A glutamate on a β-strand marks this site, pairing its backbone with that of a nanobody's CDR3 loop. It belongs to the target, a glycolipid-binding domain-containing protein from Pedobacter.

Target sequence: MEQLQPETKQINLLWEGHHYKSVENCVVTIQEKGTEITAVVIGDSGEKPFRLDYTIRTNQKWETVFFDIKSQFDDQRVELSFESDGKGNWTDHGKPLEEFKGCIDIDISLTPFTNTLPIRRLGSKLKTEQEIKVIYFDILKQRVRPNLQAYIALTDFCYQYRNINNGYEALLTVDEQGLVVVYPSRFIRGTHVESNY

Starting nanobody: QVQLQESGGGLVQAGGSLRVSCAASGRNLIISAFAWFRQAPGKEREFLAAMASRDYTPYGDSVRGRFTISRDYAKNSVDLQLDGLRPEDTAVYYCAAFAYDPRPDGGFSQAYWGQGTQVTVSS

The two are predicted to dock like this:
């Protein structure tokens, strides 16, 4: 359990969703031991409102070790929470999840935050294309599946993303922390405040 | 289906300039981003510039300050102005577009590539 850290960076930001009309407040807290991300997304799927709350924790290497997802859409409420050793071994309250073996990062639909996970974890390895396996959460369809993806850095601040399973491709711009600034046609970064403690 | 046609390549003396253009055509597709790449013989493809939005135009390190990307919305095209050309800029220059069909049953966003235009810079 982490008590107090002498050096903590916190980033408090907003994203606007343009594929669905949505707003996200995302708070990223970076500490010596790892990073914790908490966020809320509120939006409109075109006919019905939705709400998504998530918490993600990583270790120092940006390997995901915990997440909690709560969603509300179409009169259904879903909560899902898994733990990981950061090496692709996942458990649900201690019960092994063999389906997700080999997934290090997660990908939550409705937010661009989770694109930061492989960007920060893989770092300079992304000078060449890297294929990864993620746990993909389709929030509105309430589906969770492993998914194959590819990332390559075009510059320090521009990445090409590809979903291998369905052929989706996008070009992403990010800031110095790997947080998305522009996801063309999908998300634009709004207000952004950094604090140091 | 997006069709991309590059033009404007050719032979130029070192220190000279060229403008390469990429015209996109196709029905009912939204282009969310354009990008330019190049590839010289025996080398890996190199990223040059992208227009991810009007306000976000990243450049590759080797060309920053010499190359300028711009978009002509009326012609639905993207241009790359190549200034201060050097022999090492000799390559085939490729345009890419990331595009999707906005209709409810449209397909996923995909990258489309042109056939390329040759740029040769002599000493």
């Amino acid at each position: 359990m982490e008590q107090l850290q002498p050096e903590t960076k916190q980033i408090n930001l907003l994203w606007e969703g343009h594929h669905y009309k949505s707003v996200e407040n995302c708070v990223v807290t970076i500490q010596e031991k790892g990073t914790e991300i908490t966020a809320v997304v509120i939006g409109d799927s075109g006919e019905k409102p939705f709400r998504l709350d998530y918490t993600i924790r990583t270790n120092q290497k940006w390997e995901t070790v915990f997440f909690d997802i709560k969603s509300q859409f179409d009169d259904q409420r879903v909560e899902l929470s898994f733990e990981s050793d950061g090496k692709g071994n996942w458990t649900d309250h201690g019960k092994p999840l063999e389906e997700f073996k080999g997934c290090i990062d997660i990908d939550i639909s409705l937010t661009p935050f989770t694109n930061t996970l492989p960007i920060r974890r893989l770092g300079s390895k992304l000078k060449t294309e890297q294929e990864i396996k993620v746990i993909y959460f389709d929030i509105l369809k309430q589906r969770v599946r492993p998914n194959l993806q590819a990332y390559i850095a075009l510059t320090d601040f521009c990445y090409q993303y590809r979903n291998i399973n369905n052929g989706y491709e996008a070009l992403l711009t990010v800031d110095e922390q790997g947080l998305v600034v522009v996801y063309p046609s999908r998300f634009i970064r709004g207000t952004h405040v950094e604090s140091n403690y | 289906q997006v069709q991309l046609q590059e033009s404007g390549g050719g032979l130029v003396q070192a220190g000279g300039s060229l403008r390469v253009s990429c015209a996109a055509s196709g029905r009912n597709l939204i282009i969310s981003a354009f990008a330019w790449f190049r590839q010289a013989p025996g080398k890996e493809r190199e990223f040059l510039a992208a227009m991810a939005s009007r306000d976000y135009t990243p450049y590759g390190d080797s060309v920053r300050g010499r190359f300028t990307i711009s978009r002509d919305y009326a012609k639905n095209s993207v241009d790359l102005q190549l200034d201060g050309l050097r022999p090492e800029d000799t390559a085939v220059y490729y345009c890419a577009a990331f595009a999707y069909d906005p209709r409810p049953d449209g397909g996923f966003s995909q990258a489309y590539w042109g056939q390329g235009t040759q740029v040769t810079v002599s000493s």

Numbering runs sequentially along each chain, not by an antibody scheme. The glutamate, target E169, meets binder S109 and F98. Nearby, CDR1 rests on target P184, CDR2 on target C158, V181 and V182, and the framework on target L154 and T155. Every structure and binding outcome here is a computational prediction, not a measurement. Each design is made from, and compared with, the template: the best design so far. All substitutions are in the binder.

## Design 1: S53V+P58V+A111N

Binder P58 rests against target C158, while S53 and A111 only graze target V182 and E169, respectively. The design ranks lower than the starting template. The model cannot place it with confidence, so contacts do not show which substitution is responsible.

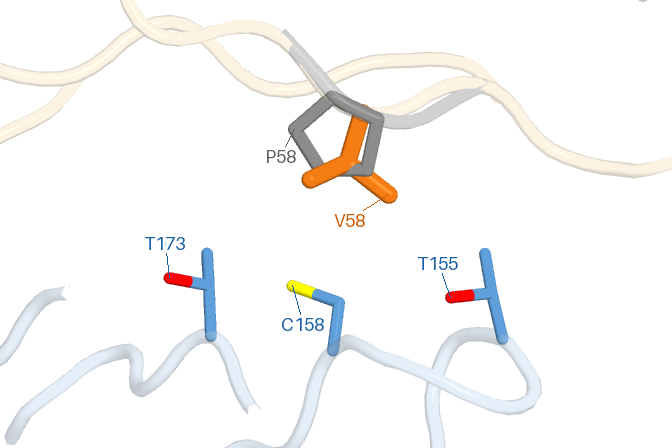
P58V laid onto the template's pose, with the old side chain in gray, the new one in orange and target T155, C158 and T173 in blue. In every panel, a dashed line is a polar contact in that particular model; the description keeps to bonds found in a majority of the models.

## Design 2: S109A

Binder S109 lies against target Y168, pairs with the backbone of target E169, and also hydrogen-bonds to that backbone through its hydroxyl. The predicted effect is negative. No reliable pose emerges. Alanine can still form backbone hydrogen bonds, so the side chain itself probably contributes.

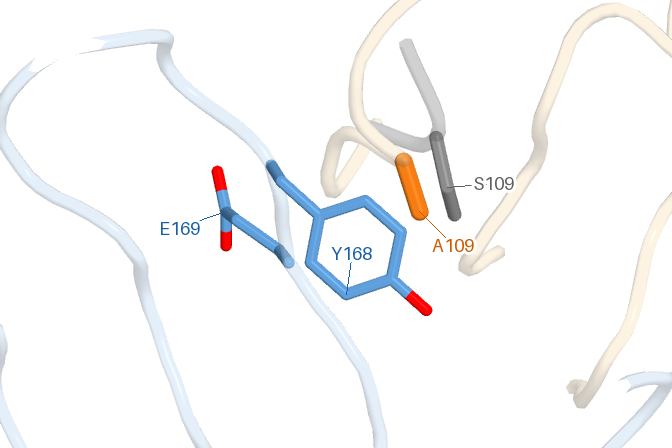
S109A laid onto the template's pose, beside target Y168 and E169.

## Design 3: S32R+Y56G+Q110S

Binder S32 contacts target P184, Y56 covers target V181 and V182, and Q110 brushes target G167 and E169. This design is less likely to bind, by the model. Its placement is uncertain. Glycine offers the two valines no side chain, a plausible cost that this combination does not isolate.

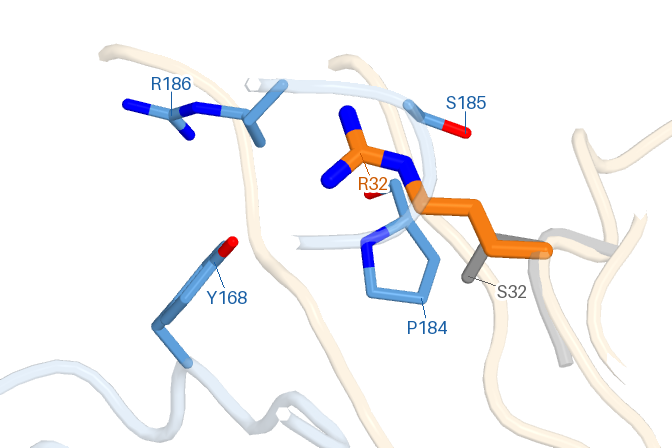
S32R laid onto the template's pose, near target Y168, P184, S185 and R186.

## Design 4: S32Q+S53R+Y56R

In the template, binder S32 sits on target P184 and Y56 on target V181 and V182, with S53 just reaching the latter valine. The combination is predicted to be harmful. It has no dependable pose. Two arginines may suit this nonpolar patch poorly, although the glutamine could also be at fault.

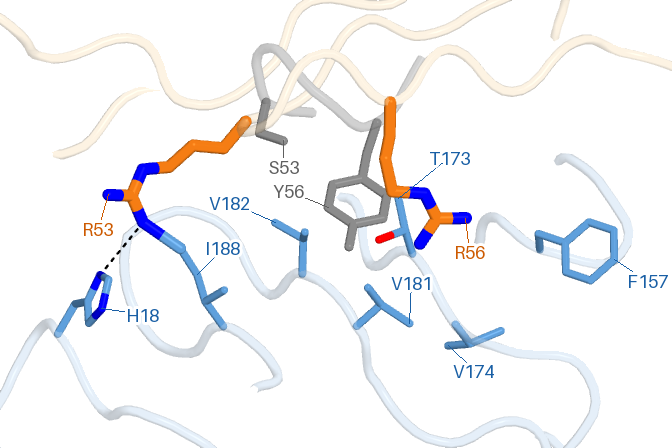
Y56R and S53R, with target residues including T173, V181 and V182.

## Design 5: S32I

Isoleucine replaces the small, polar CDR1 serine that touches target P184. The design ranks lower, and its position on the target is unresolved. Binder position 32 may disfavor a larger, purely hydrophobic side chain, even beside a proline.

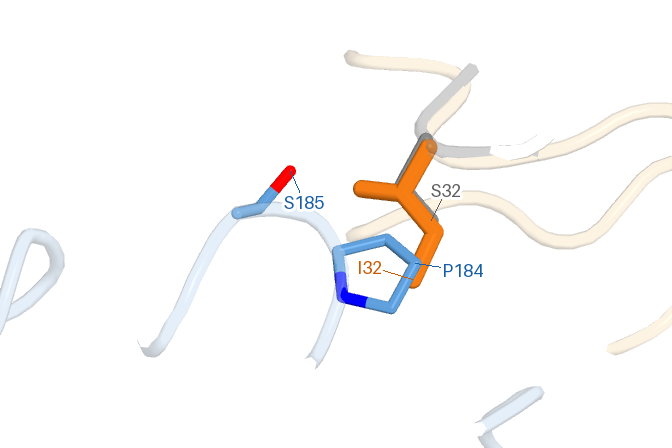
S32I laid onto the template's pose, next to target P184 and S185.

## Design 6: A33F+A52Y+Y56N

Binder A33 meets target P184, A52 lightly touches target T173, V182 and P184, and Y56 lies over target V181 and V182. Together the substitutions have a negative predicted effect. No trustworthy complex results. The new rings may crowd the interface, or asparagine may cover the valines poorly.

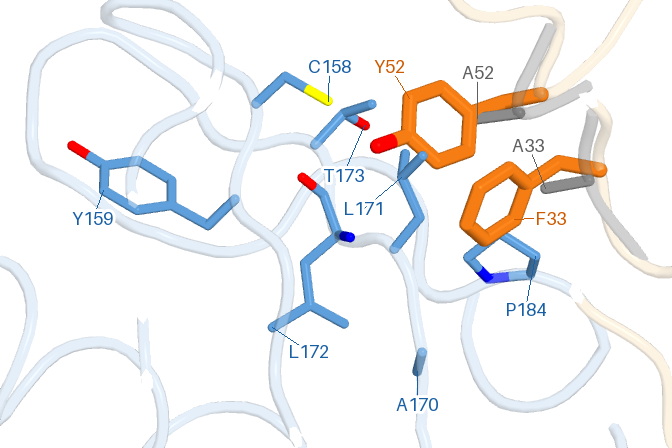
A52Y and A33F laid onto the template's pose, among target residues including L171, T173 and P184.

## Design 7: S109F

Phenylalanine replaces the CDR3 serine that contacts target Y168 and hydrogen-bonds to target E169. By the model, the nanobody becomes less likely to bind. It cannot be placed reliably. Alanine and phenylalanine differ greatly in size but both lack a hydroxyl, suggesting a preference for a polar residue here.

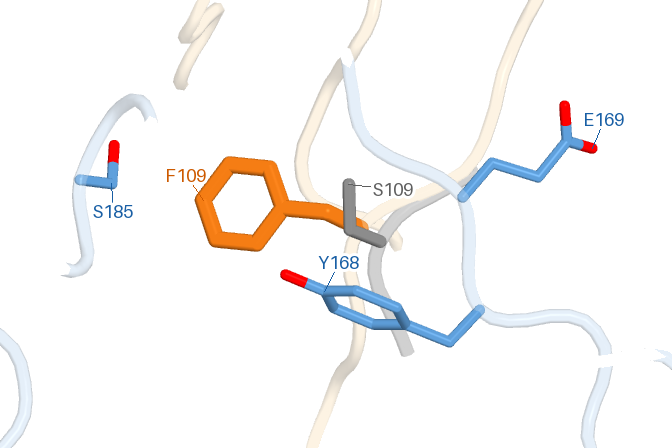
S109F laid onto the template's pose, with target Y168, E169 and S185.

## Design 8: S32D+Y56I+S109T

Each CDR receives a substitution: binder S32 touches target P184, Y56 covers target V181 and V182, and S109 engages target Y168 and E169. The design ranks higher and becomes the template.

Binder D32 keeps the contact with target P184 and adds packing and a hydrogen bond to target S185, which binder Y100 no longer rests on. I56 contacts target T173 and V182. T109 retains the packing on target Y168 and the backbone pairing with target E169, but not serine's additional hydrogen bond, so that bond appears dispensable. The gain may come from the carboxylate's new hydrogen bond, isoleucine's fit beside valine, or threonine's preference for extended backbones; none is tested alone.

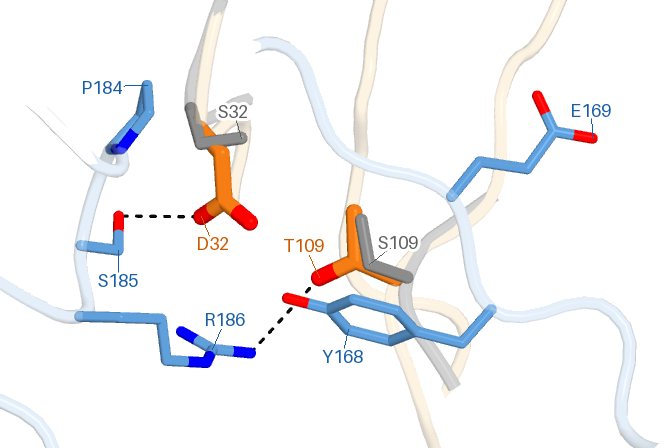
S109T and S32D, with target Y168, E169, P184, S185 and R186.

## Design 9: D32F

Binder D32 lies against target P184 and S185, hydrogen-bonding to the serine. Phenylalanine is predicted to be harmful here. It still contacts both residues, but the hydrogen bond disappears, as does the contact of binder A50 with target L171. As with S32I, hydrophobic bulk seems a poor exchange for a short polar group.

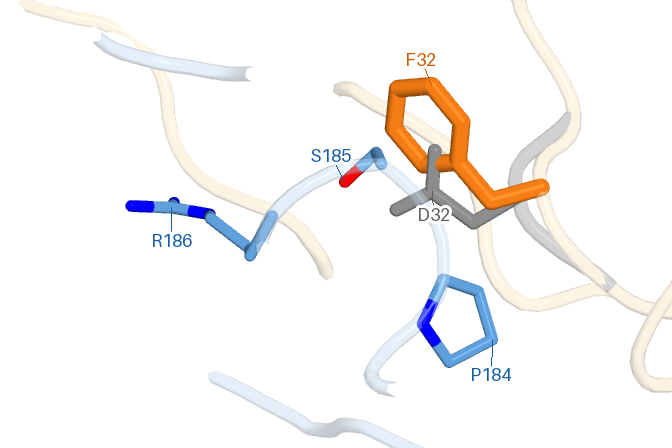
D32F beside target P184, S185 and R186.

## Design 10: Y59W

Binder Y59, in CDR2, makes only marginal contact with target T155. The predicted effect is strongly negative, and the pose becomes uncertain. So slight a contact does not explain so large a loss; the bigger ring might disturb the nanobody's own local structure.

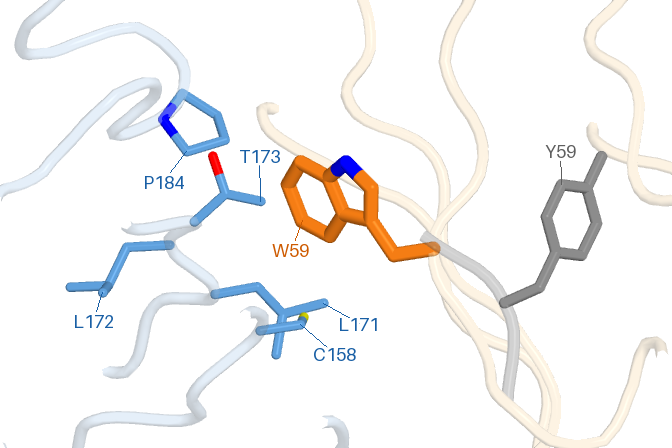
Y59W, with target C158, L171, L172, T173 and P184.

## Design 11: P58D

Aspartate replaces the CDR2 proline that sits against target C158. The result is far less likely to bind, by the model, and lacks a reliable pose. Proline supplies a compact nonpolar surface and restrains the backbone, and a charged, more flexible residue probably does neither job.

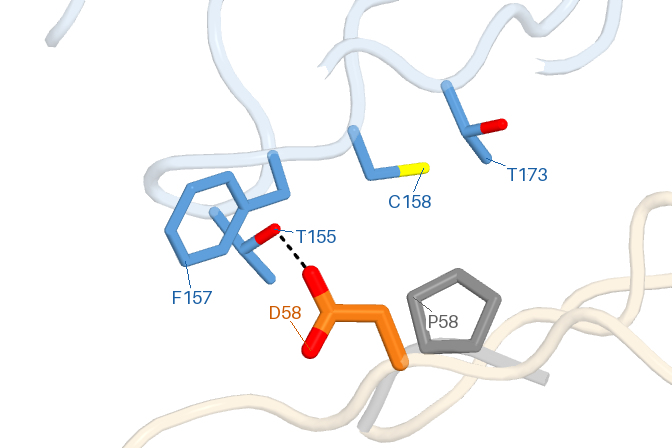
P58D near target T155, F157, C158 and T173.

## Design 12: F98A

The ring of binder F98 spans target Q160, E169, A170 and L171. With alanine in its place, the design ranks far lower. The model finds no convincing placement, probably because a methyl group cannot cover the strand surface that the ring occupies.

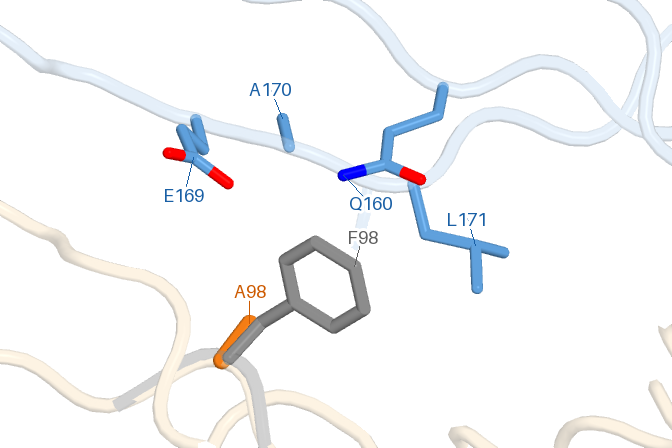
F98A laid onto the template's pose, facing target Q160, E169, A170 and L171.

## Design 13: P58F+Y59W+F98S

Binder P58 contacts target C158, Y59 skims target T155, and F98 covers target Q160 and E169 through L171. The set is predicted to be very harmful. New contacts cannot be assigned with confidence. The loss agrees with the separate results for Y59W and for removing the ring at 98, but the share of P58F is unknown.

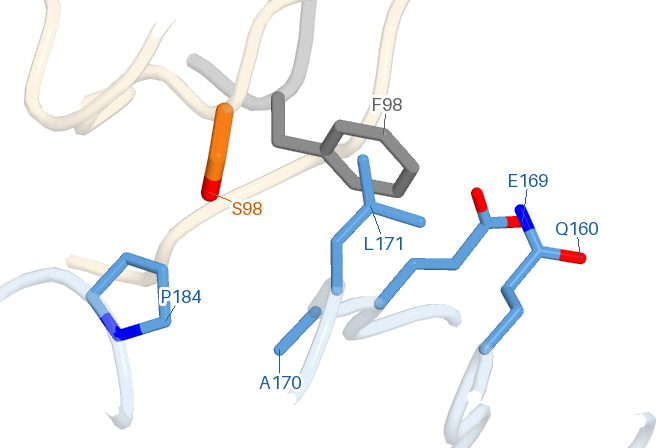
F98S, with target Q160, E169, A170, L171 and P184.

## Design 14: F98Y

This substitution adds a hydroxyl to the binder ring lying across target Q160, E169, A170 and L171. The predicted effect is positive, and Y98 joins the template.

Tyrosine preserves those contacts and hydrogen-bonds to target Q160. Elsewhere, the backbone of binder A111 gains a hydrogen bond to target E169. Tyrosine likely suits this mixed surface because its ring covers the nonpolar part while its hydroxyl pairs with the glutamine.

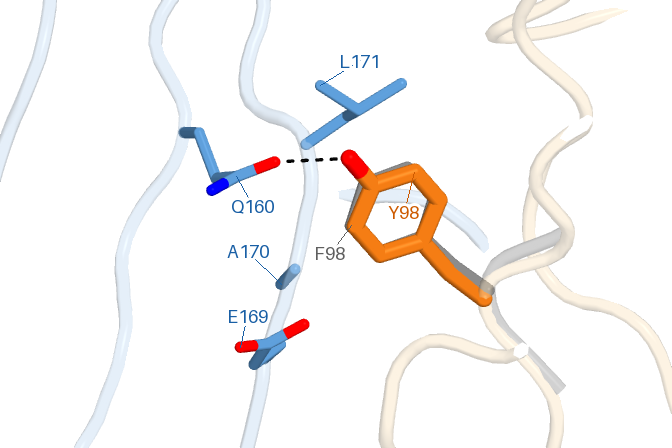
F98Y against target Q160, E169, A170 and L171.

## Design 15: A111F

Binder A111 now hydrogen-bonds through its backbone to target E169. The phenylalanine design ranks far below the template. No secure pose is found. The bond needs no particular side chain, so the likelier problem is that a bulky ring prevents CDR3 from approaching the strand closely.

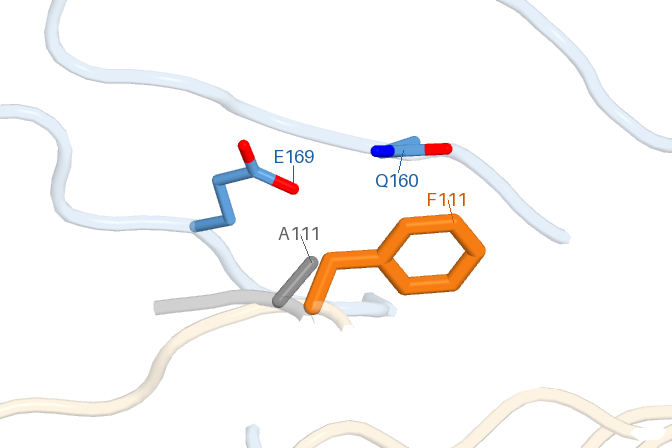
A111F near target Q160 and E169.

## Design 16: A52P

Binder A52, in CDR2, makes only glancing contact with target T173, V182 and P184. Proline is predicted to be helpful and is carried forward. P52 settles against target T173. Its compact ring may fill a small gap, and may also steady the loop.

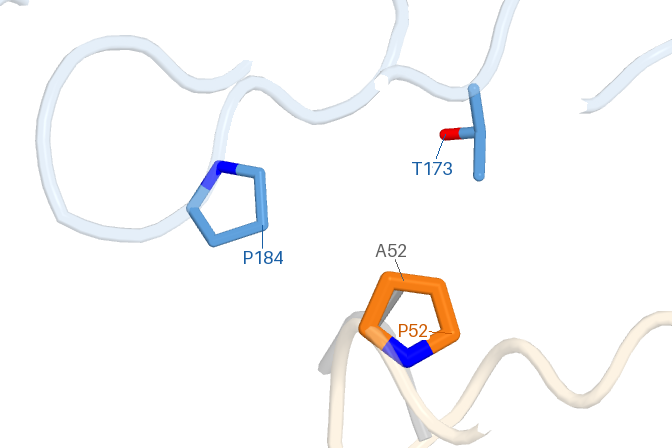
A52P beside target T173 and P184.

## The final design

Design 16 is the best overall, carrying S32D+A52P+Y56I+F98Y+S109T. It ranks far higher than the starting nanobody, and its interface is predicted with moderate confidence.

Final sequence: QVQLQESGGGLVQAGGSLRVSCAASGRNLIIDAFAWFRQAPGKEREFLAAMPSRDITPYGDSVRGRFTISRDYAKNSVDLQLDGLRPEDTAVYYCAAYAYDPRPDGGFTQAYWGQGTQVTVSS

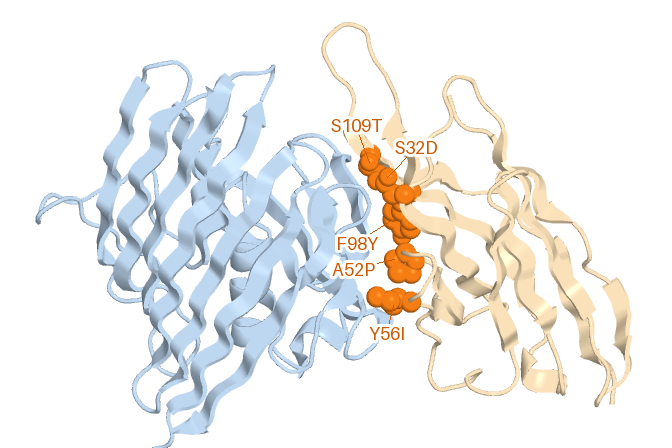
The final complex, with the target in pale blue, the binder in pale orange and the side chains that differ from the start as orange spheres.

## What this target wants from a binder

The predictions favor an aromatic ring at binder position 98, preferably tyrosine, which covers target E169 through L171 and hydrogen-bonds to target Q160. They also favor a small hydroxyl-bearing residue at 109, whose backbone pairs with target E169, and a short polar residue at 32, where aspartate reaches target S185. In CDR2 they favor compact nonpolar side chains: P52 on target T173, I56 on target T173 and V182, and P58 on target C158. The advantage of D32, I56 and T109 over the starting residues is shown only jointly.

Binder F37 and F47 around target L154, and F108 along target N166 through Y168, also carry the modelled interface, though none is varied. Binder S53 ends up resting on target V182.

The predictions disfavor removing the ring at 98, hydrophobic bulk at 32, aspartate at 58, tryptophan at 59, alanine or phenylalanine at 109, and phenylalanine at 111. Overall, they favor modest changes that preserve existing packing and add a hydrogen bond or a closer fit over the introduction of large new side chains.